# Gripping a surface of loops: an antibody against a UK114-like ribonuclease

A site built from loops poses an awkward chemical problem. Charged side chains, prolines and exposed backbone lie close together, and a binder must repay each polar group for the water it displaces. The target here was such a site on the ribonuclease UK114-like protein from Malacalcyonacea.

Target sequence: MLVSKFTDSKHGEWYGYLNEKGELTHRFKGGPFKGCFHVPPAGPYSQAIVADRTIYVAGQIGLDPKDSKFVGEDIQSQTRQCLNNIKSILEAGESSLEKVVKVTVYLADINDYNEMNKVYSEFFHVAKPARVALEVANLPKSARVEIDAIGMVGDVIMDNAQANL

Starting antibody Fv: VH: EVQLVESGGGVVQPGRSLRLSCAASGFEFEYAEMHWVRQAPGRGLEWVAVIINILGITHYVDSVKGRFTISRDNSKNTLYLQMNSLRAEDTAVYFCASTKDEFSNYLAYWGQGTLVTVSS VL: DIQMTQSPSSLSASVGDRVTITCRASQSISKSLNWYQQKPGKAPNLLIFAAKNLHSGVPSRFSGSGSGTEFTLTISSLQPEDFAAYYCLQMSGGTGTFGQGTRLEIK

The predicted pose of the binder on its target:
Amino acid sequence: MLVSKFTDSKHGEWYGYLNEKGELTHRFKGGPFKGCFHVPPAGPYSQAIVADRTIYVAGQIGLDPKDSKFVGEDIQSQTRQCLNNIKSILEAGESSLEKVVKVTVYLADINDYNEMNKVYSEFFHVAKPARVALEVANLPKSARVEIDAIGMVGDVIMDNAQANL
Amino acid sequence: EVQLVESGGGVVQPGRSLRLSCAASGFEFEYAEMHWVRQAPGRGLEWVAVIINILGITHYVDSVKGRFTISRDNSKNTLYLQMNSLRAEDTAVYFCASTKDEFSNYLAYWGQGTLVTVSS
Amino acid sequence: DIQMTQSPSSLSASVGDRVTITCRASQSISKSLNWYQQKPGKAPNLLIFAAKNLHSGVPSRFSGSGSGTEFTLTISSLQPEDFAAYYCLQMSGGTGTFGQGTRLEIK
């Protein structure tokens, strides 16, 4: 599947997925963002996709992007690096942690949940996105945690309900 | 079928150089971590080097740093080990080894090895 | 720099015996520990990955356990083909360190 850029008089610039025959299978505004290479892709996927005003961040593990080593073997260090990697990707896509609306946390061991939460709360103390956390059999590179995120791009208007938290 | 086939081994004098090659097929070479592992005669396995599919990231065991260079050519599905300033203690069978993909953290695929002998 | 200590260095056993081989890491490696079998003149074969996961095609008499710093490979009932060398390998952060190996010999 190939992501291609299109322009027409009704929609301006937009993106779509093309199959091997060059047929459009999906249409959206945005596409793969061009900006963040602090966290390079490790496989056959994009670091993030922007579609309309929504950014979809690929799952992150606690690798230091400079040397592909875990920053530490403990859950706290790996969680912090996951969230720093997500933050960098969001900021390159003109988003931020405060604009995140959904998070999924994958744990190698559910007993790490409370210590993961302590670090997570340092990053999501203002914005509190919808979240799921679950245990999985294996994570990439035997990571202890993997985190993905979905956020909004551009200006977001905060209403009074969030201010009364 | 996955295959890793090493070549380039031989007998060389101390201080000389050799270049090993490993031809890979049957898996997505581009996304795999590629490793060299060696085994001196009658001895255990020793990890030597890795090249990670994230561009330019390499790691080496301390005893070969500055002398050995790991590299890859994804267009030819080939892994290389340039061994300079060879020493007698570098005498070993050299195995090419690989992860399955970008997800795995274990050496799933192995070649049969190529013998390097460093002697006068 | 992580050190791996494998024990015992050699072990004599009979067909049908239960054996255990232990690896200790100098610091926590979580579950990033793999087990290999090597027969003379051949490349190593993967047995166990991520401490306890049996590789495809490996007999169920092999099992792995452990996390953090201590890891064990168990063979519940030795078969004639199990007499070989065994190695643990840690791979945390892209680099690797093998244990010294265990030679399992027929009594």

All structures and outcomes were computed predictions, and none was measured in an assay. Binder residues carry VH or VL, and unprefixed residues belong to the target. Numbering is sequential along each chain.

## The VH loops and their neighbors

The first round made VH Glu102→Gln + VH Phe103→His. The glutamate had rested on Ala42 and Gly43, the phenylalanine on Asn138, Leu139 and Pro140, and both had hydrogen-bonded to Lys141 through their backbones. In the presence of these swaps, predicted binding appeared greatly diminished. No reliable complex emerged, so neither swap could be singled out, and the starting Fv remained the working design.

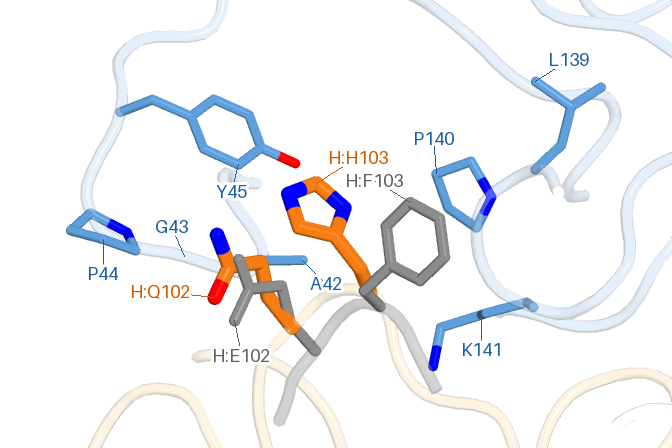
VH Glu102→Gln + VH Phe103→His near target Ala42, Gly43, Pro140 and Lys141, with old side chains gray, new ones orange and target residues blue. These views use one predicted model apiece and draw its polar contacts as dashes; the text counts only contacts that most of the models share.

Next came VH Glu102→Ala + VL Met91→Phe, shortening the glutamate beside Ala42 and replacing a methionine that had no stable target contact. Predicted affinity after these swaps was sharply reduced. The binder could not be placed with confidence, leaving no contacts to explain the loss.

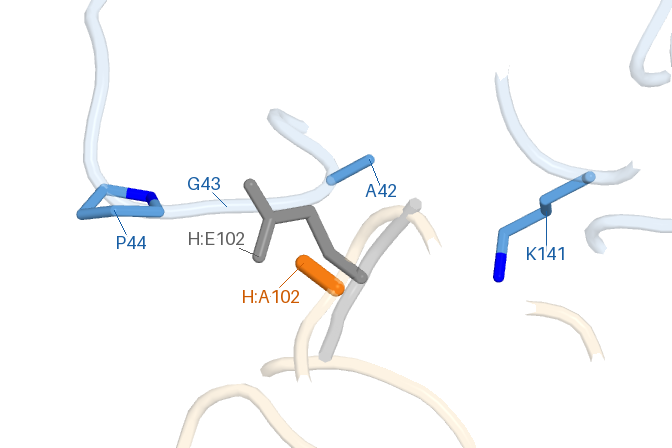
VH Glu102→Ala beside target Ala42, Gly43, Pro44 and Lys141.

VH Asn105→Glu + VL Lys31→Leu replaced an asparagine that lay against Lys141 and bonded to its backbone, and a lysine that grazed Ala108. Introduced into the working design, the pair produced a large loss in predicted binding. The docking was uncertain. Glutamate lacks asparagine's amide donor, which may have mattered, but the swaps were not separated.

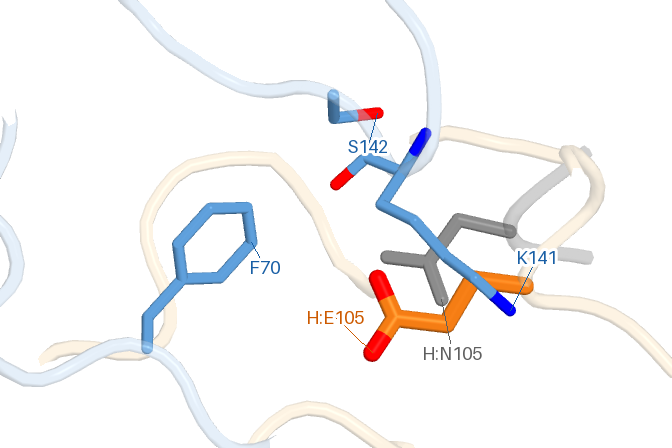
VH Asn105→Glu near target Phe70, Lys141 and Ser142.

The fourth round examined VH Ile57→Thr, at a residue resting on Asp67. Modelled binding was diminished by it. Threonine still touched Asp67, but the backbone bond from VH Glu102 to Lys141 disappeared. The smaller, more polar side chain perhaps supported this edge less well.

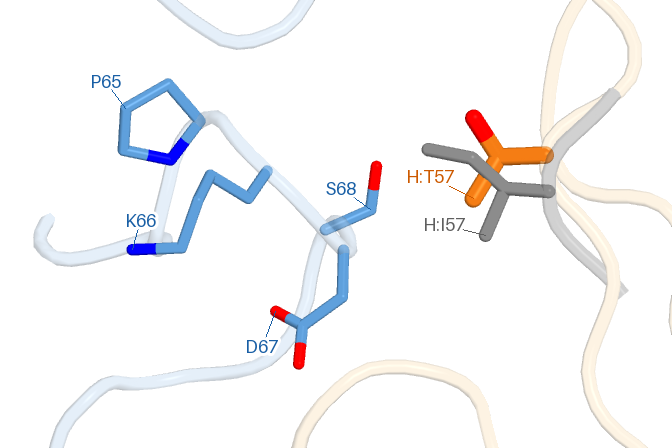
VH Ile57→Thr beside target Pro65, Lys66, Asp67 and Ser68.

VH Tyr31→Arg + VH Phe103→Ile removed two aromatic rings, one covering Gly43 and Pro44, the other Asn138 through Pro140. With these swaps, the binder was expected to bind far less tightly. No dependable arrangement was found to show which ring mattered.

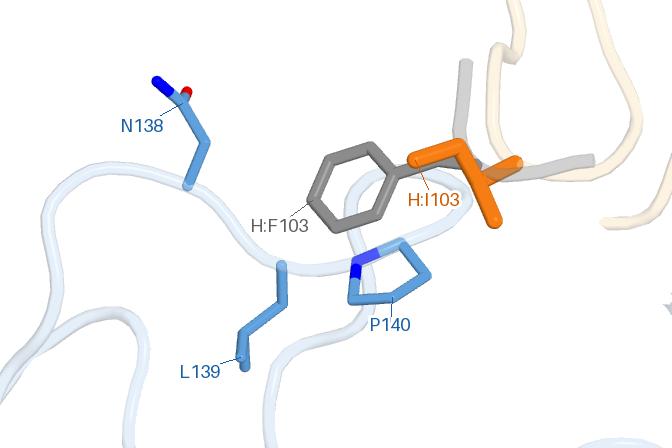
VH Phe103→Ile near target Asn138, Leu139 and Pro140.

## The VL loops and the adjoining VH surface

VH Leu55→Lys + VL Gly94→Asn changed a leucine with no lasting contact and a glycine that brushed Ser68. In their presence, predicted binding appeared enhanced, and both entered the working design. VL Asn94 hydrogen-bonded to the Ser68 backbone, while VH Lys55 found no steady partner. The new bond offered a plausible explanation, although the gain belonged to the pair.

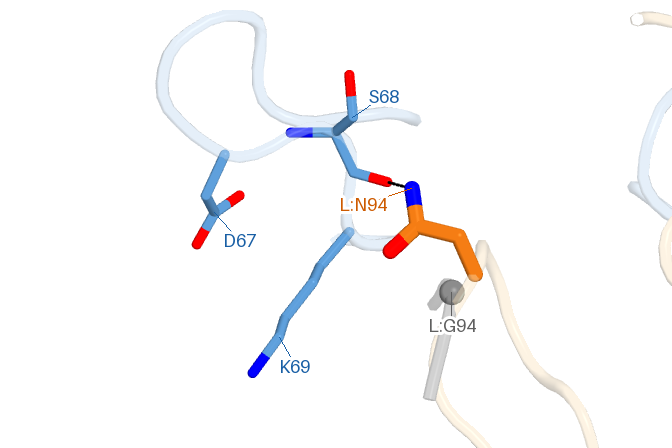
VL Gly94→Asn beside target Asp67, Ser68 and Lys69.

VL Ser32→Phe + VL Gly93→Ser enlarged two small residues, the first just reaching Ser142 and the second Leu63, Phe70 and Lys141. Computed affinity afterward was greatly reduced. Crowding was a possible cause, but there was no trustworthy complex in which to check it.

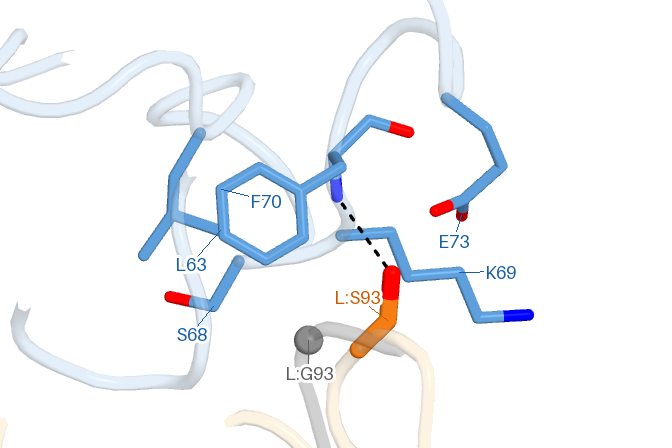
VL Gly93→Ser near target Leu63, Lys69 and Phe70.

VH Glu102→Gly + VL Ser32→Phe removed the side chain lying on Ala42 and Gly43 and again replaced the serine near Ser142. Added to the working design, they produced a large loss in predicted binding, with no well-defined complex. Each position had now featured in repeated losses, but always alongside another swap.

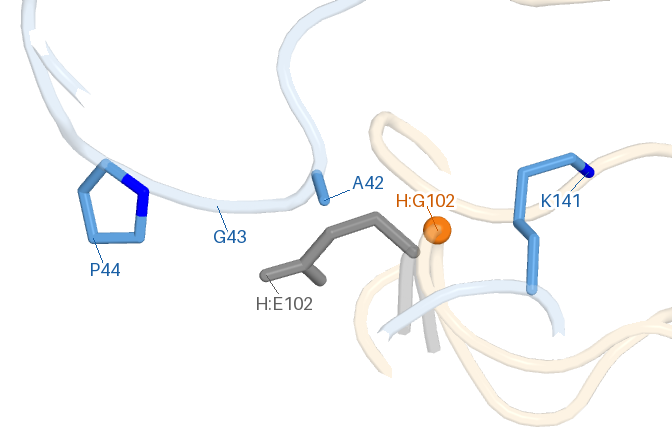
VH Glu102→Gly beside target Ala42, Gly43, Pro44 and Lys141.

The ninth round examined VH Phe103→Asn + VL Ile29→Met, changing the ring on Asn138 through Pro140 and an isoleucine that skimmed Glu73. Modelled binding was essentially unaffected, and neither swap was kept. VH Asn103 retained Pro140 and the backbone bond to Lys141, while VL Met29 settled against Glu73. VH Glu102 lost its bond to Lys141, and VL Ser30 left Arg144. Gains and losses may have cancelled.

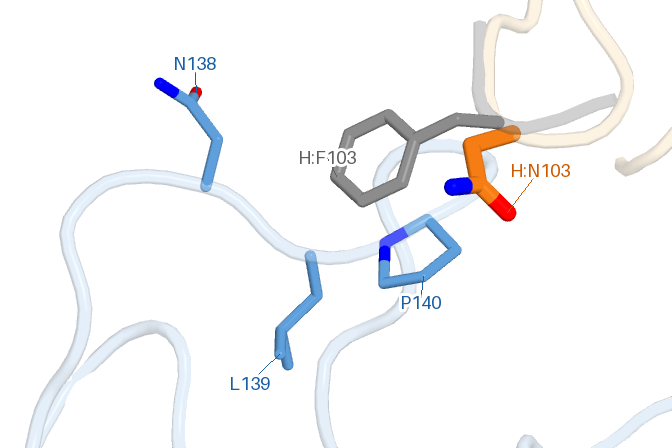
VH Phe103→Asn near target Asn138, Leu139 and Pro140.

VL Gly93→Ala + VL Thr95→Asp altered the glycine lightly touching Leu63, Phe70 and Lys141, and a threonine at the fringe of Lys69. With these swaps, the binder was expected to bind more tightly, and both were kept. The alanine met Phe70, and the aspartate formed a salt bridge with Lys69. A methyl group against a ring and an acid beside an amine were both sensible matches, so either could have contributed.

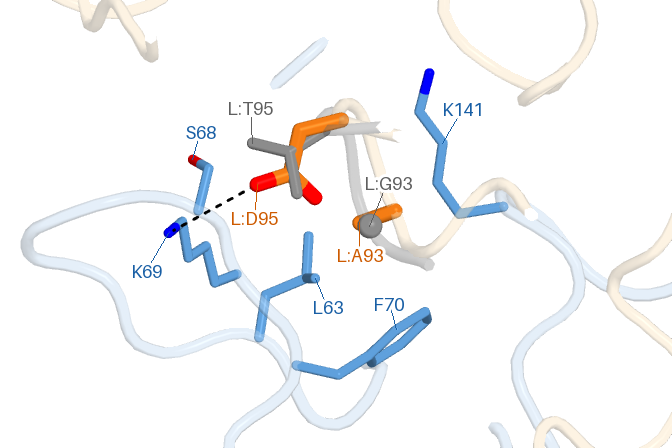
VL Gly93→Ala + VL Thr95→Asp near target Leu63, Lys69, Phe70 and Lys141.

VL Ile29→Phe replaced an isoleucine that by then had no steady contact. In its presence, predicted binding appeared enhanced, and it joined the working design. The ring lay against Glu73. Elsewhere, VL Ile2 also reached Glu73, VH Asn53 met Ala42, and VL Lys31 bonded to the Ala137 backbone. The larger side chain may have adjusted how the whole Fv sat.

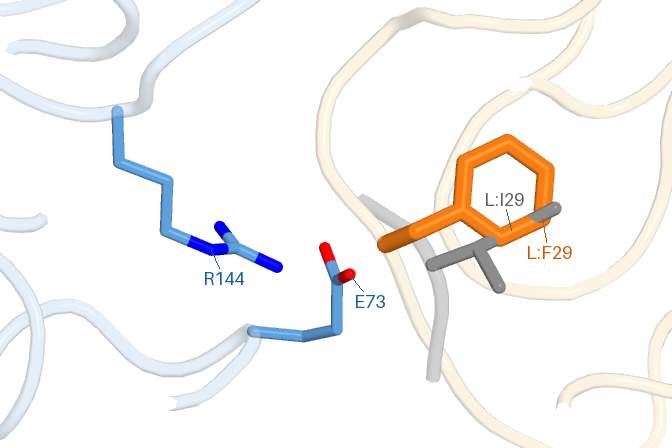
VL Ile29→Phe near target Glu73 and Arg144.

## Around Lys141 and the flanking target loops

VH Phe103→Ile was then made alone, removing the ring over Asn138 through Pro140. Predicted affinity after the swap was about unchanged, and phenylalanine stayed. Isoleucine preserved the Pro140 contact and the backbone bond to Lys141, although VH Glu102 lost its own bond. As with asparagine, the ring seemed dispensable. This cast suspicion on VH Tyr31→Arg in the fifth round, although the background had since changed.

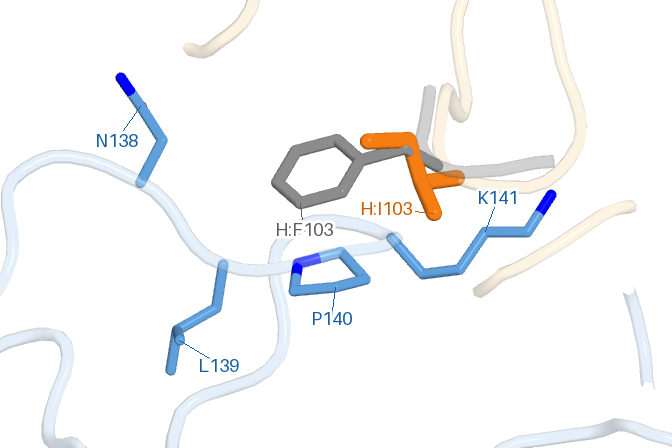
VH Phe103→Ile beside target Asn138, Leu139, Pro140 and Lys141.

VL Ala50→Pro + VL Asn94→Asp changed an alanine grazing Asn138 and the asparagine bonded to the Ser68 backbone. Introduced into the working design, they produced a large loss in predicted binding. The aspartate formed a salt bridge with Lys141, the proline brushed Ser142, and VL Ser30 bonded to the Ser142 backbone. However, the Ser68 bond vanished, and VH Asn53 lost hold of Ala42. The missing amide donor or a loop distorted by proline could have outweighed the new contacts.

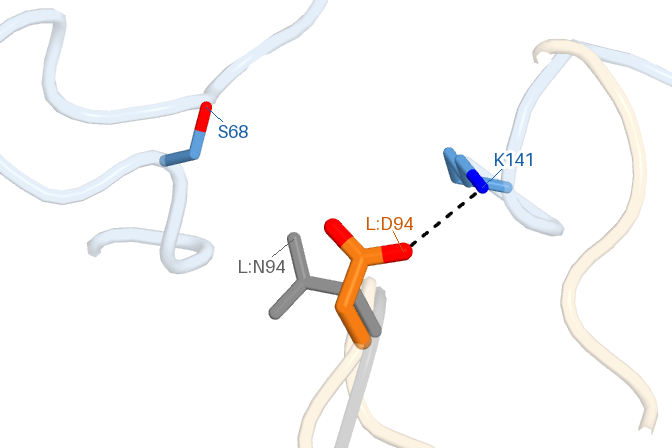
VL Asn94→Asp near target Ser68 and Lys141.

The following round examined VH Tyr31→Asp + VH Asp101→Glu, replacing the ring on Gly43 and Pro44 and an aspartate that just reached Lys141. Modelled binding was diminished by the pair. Neither new residue held a steady contact, VH Asn53 left Ala42, and VH Ile57 left Ser68. Aromatic rings stack well on glycine and proline, so losing the tyrosine was a plausible cause, consistent with the arginine round.

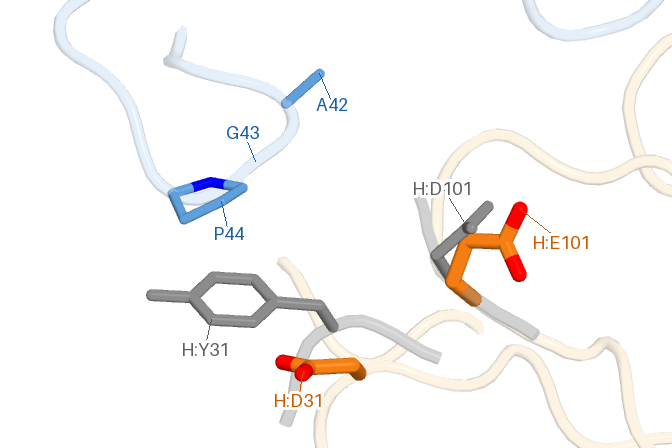
VH Tyr31→Asp + VH Asp101→Glu with target Ala42, Gly43 and Pro44.

VH His59→Glu replaced a histidine that touched Asp67 and Lys69 and bonded to the Asp67 backbone. With this swap, the binder was expected to bind less tightly. Glutamate gave up Asp67 and formed a salt bridge with Lys69, while VL Asp95 lost its bridge to that same lysine. The design had apparently sacrificed a backbone bond merely to move a charge pair.

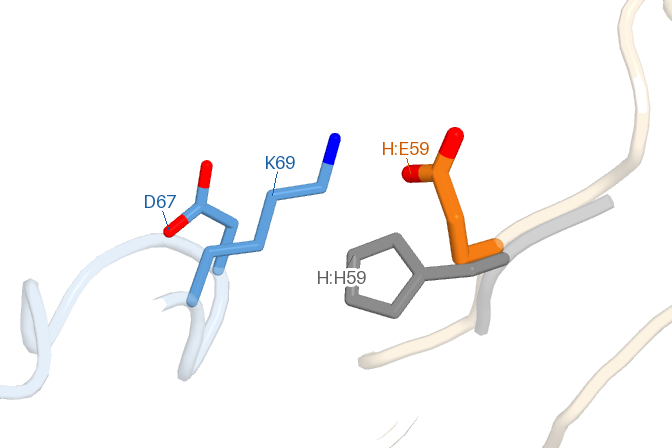
VH His59→Glu beside target Asp67 and Lys69.

VH Ile54→Phe + VH Asn105→Thr changed an isoleucine on Pro40 and Ala42, and the asparagine bonded to Ser142 and the Lys141 backbone. In their presence, predicted binding appeared diminished. The ring lay on Pro40 and Pro41, while threonine still touched Lys141 and bonded to Ser142 but lost the backbone bond. VL Ser30 gained a bond to the Ser142 backbone, whereas VH Asn53 and VH Ile57 lost Ala42 and Ser68, respectively. Either the ring's bulk or threonine's shorter reach could have been responsible.

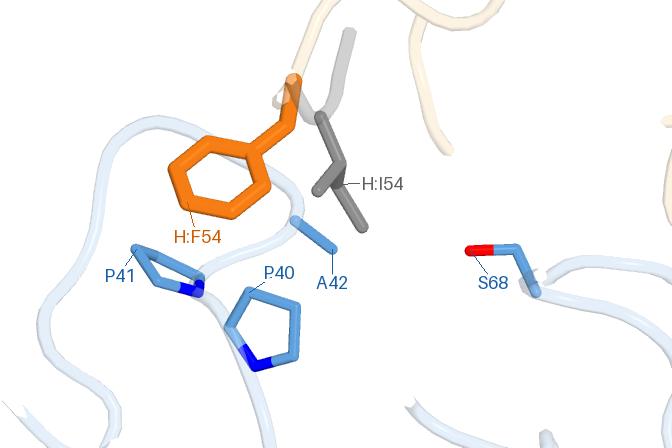
VH Ile54→Phe near target Pro40, Pro41, Ala42 and Ser68.

VH Glu33→Asp + VH Ser104→Trp altered two partners of Lys141, which had held it by a salt bridge and a backbone hydrogen bond, respectively. Predicted affinity after these swaps was improved, and both were kept. Both interactions survived, and tryptophan added contact with Asn138. VH Lys55 reached Ala42 and VL Asn94 bonded to Lys141, while VH Ile57 left Ser68, VH His59 stopped packing against Asp67, and VH Asn105 lost its Ser142 bond. Extra buried surface or a better fit around Lys141 may have tipped the balance.

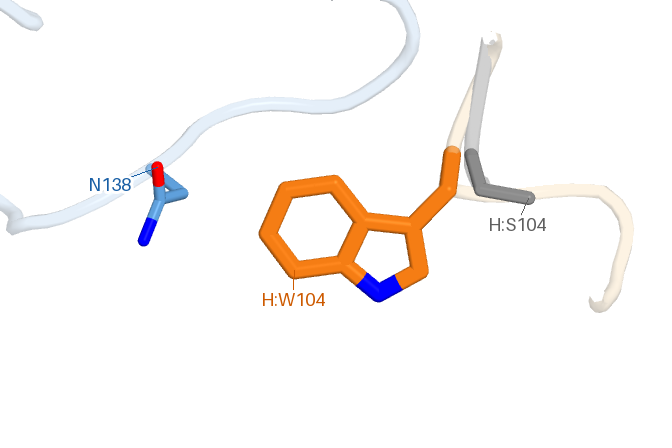
VH Ser104→Trp beside target Asn138.

## The whole interface

That round gave the best design, predicted to bind far better than the start. It carried VH Glu33→Asp + VH Leu55→Lys + VH Ser104→Trp + VL Ile29→Phe + VL Gly93→Ala + VL Gly94→Asn + VL Thr95→Asp.

Final design: VH: EVQLVESGGGVVQPGRSLRLSCAASGFEFEYADMHWVRQAPGRGLEWVAVIINIKGITHYVDSVKGRFTISRDNSKNTLYLQMNSLRAEDTAVYFCASTKDEFWNYLAYWGQGTLVTVSS VL: DIQMTQSPSSLSASVGDRVTITCRASQSFSKSLNWYQQKPGKAPNLLIFAAKNLHSGVPSRFSGSGSGTEFTLTISSLQPEDFAAYYCLQMSANDGTFGQGTRLEIK

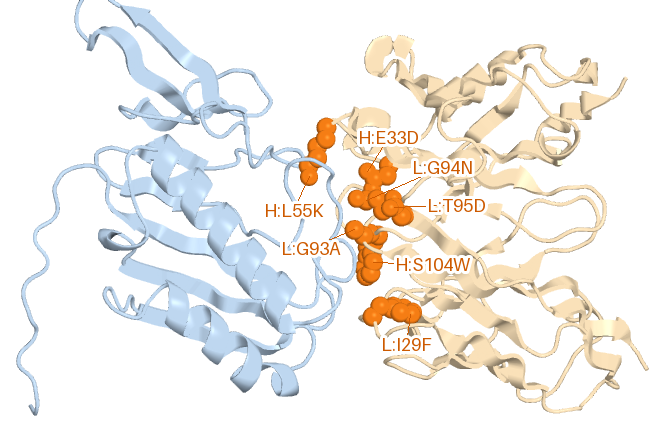
The final complex, with the target pale blue, the binder pale orange and the changed side chains as orange spheres.

The predictions favored surrounding Lys141 with an acid at VH 33, backbone bonds from VH 103 and VH 104, and asparagines at VH 105 and VL 94. Along Asp67 to Glu73, they favored isoleucine at VH 57, backbone-binding side chains at VH His59 and VL Asn94, a methyl at VL 93, an acid at VL 95 and a ring at VL 29. The favored design also placed aromatics at VH 31 over Gly43 and Pro44, and at VH 104 against Asn138, whereas VH 103 tolerated isoleucine or asparagine.

The predictions argued against a second acid competing for Lys69, and against trading bonds to the target's backbone for salt bridges. Replacing VH Glu102 or VH Tyr31, or putting a ring at VL 32, also looked risky, although those warnings, like many of the preferences, rested on paired swaps.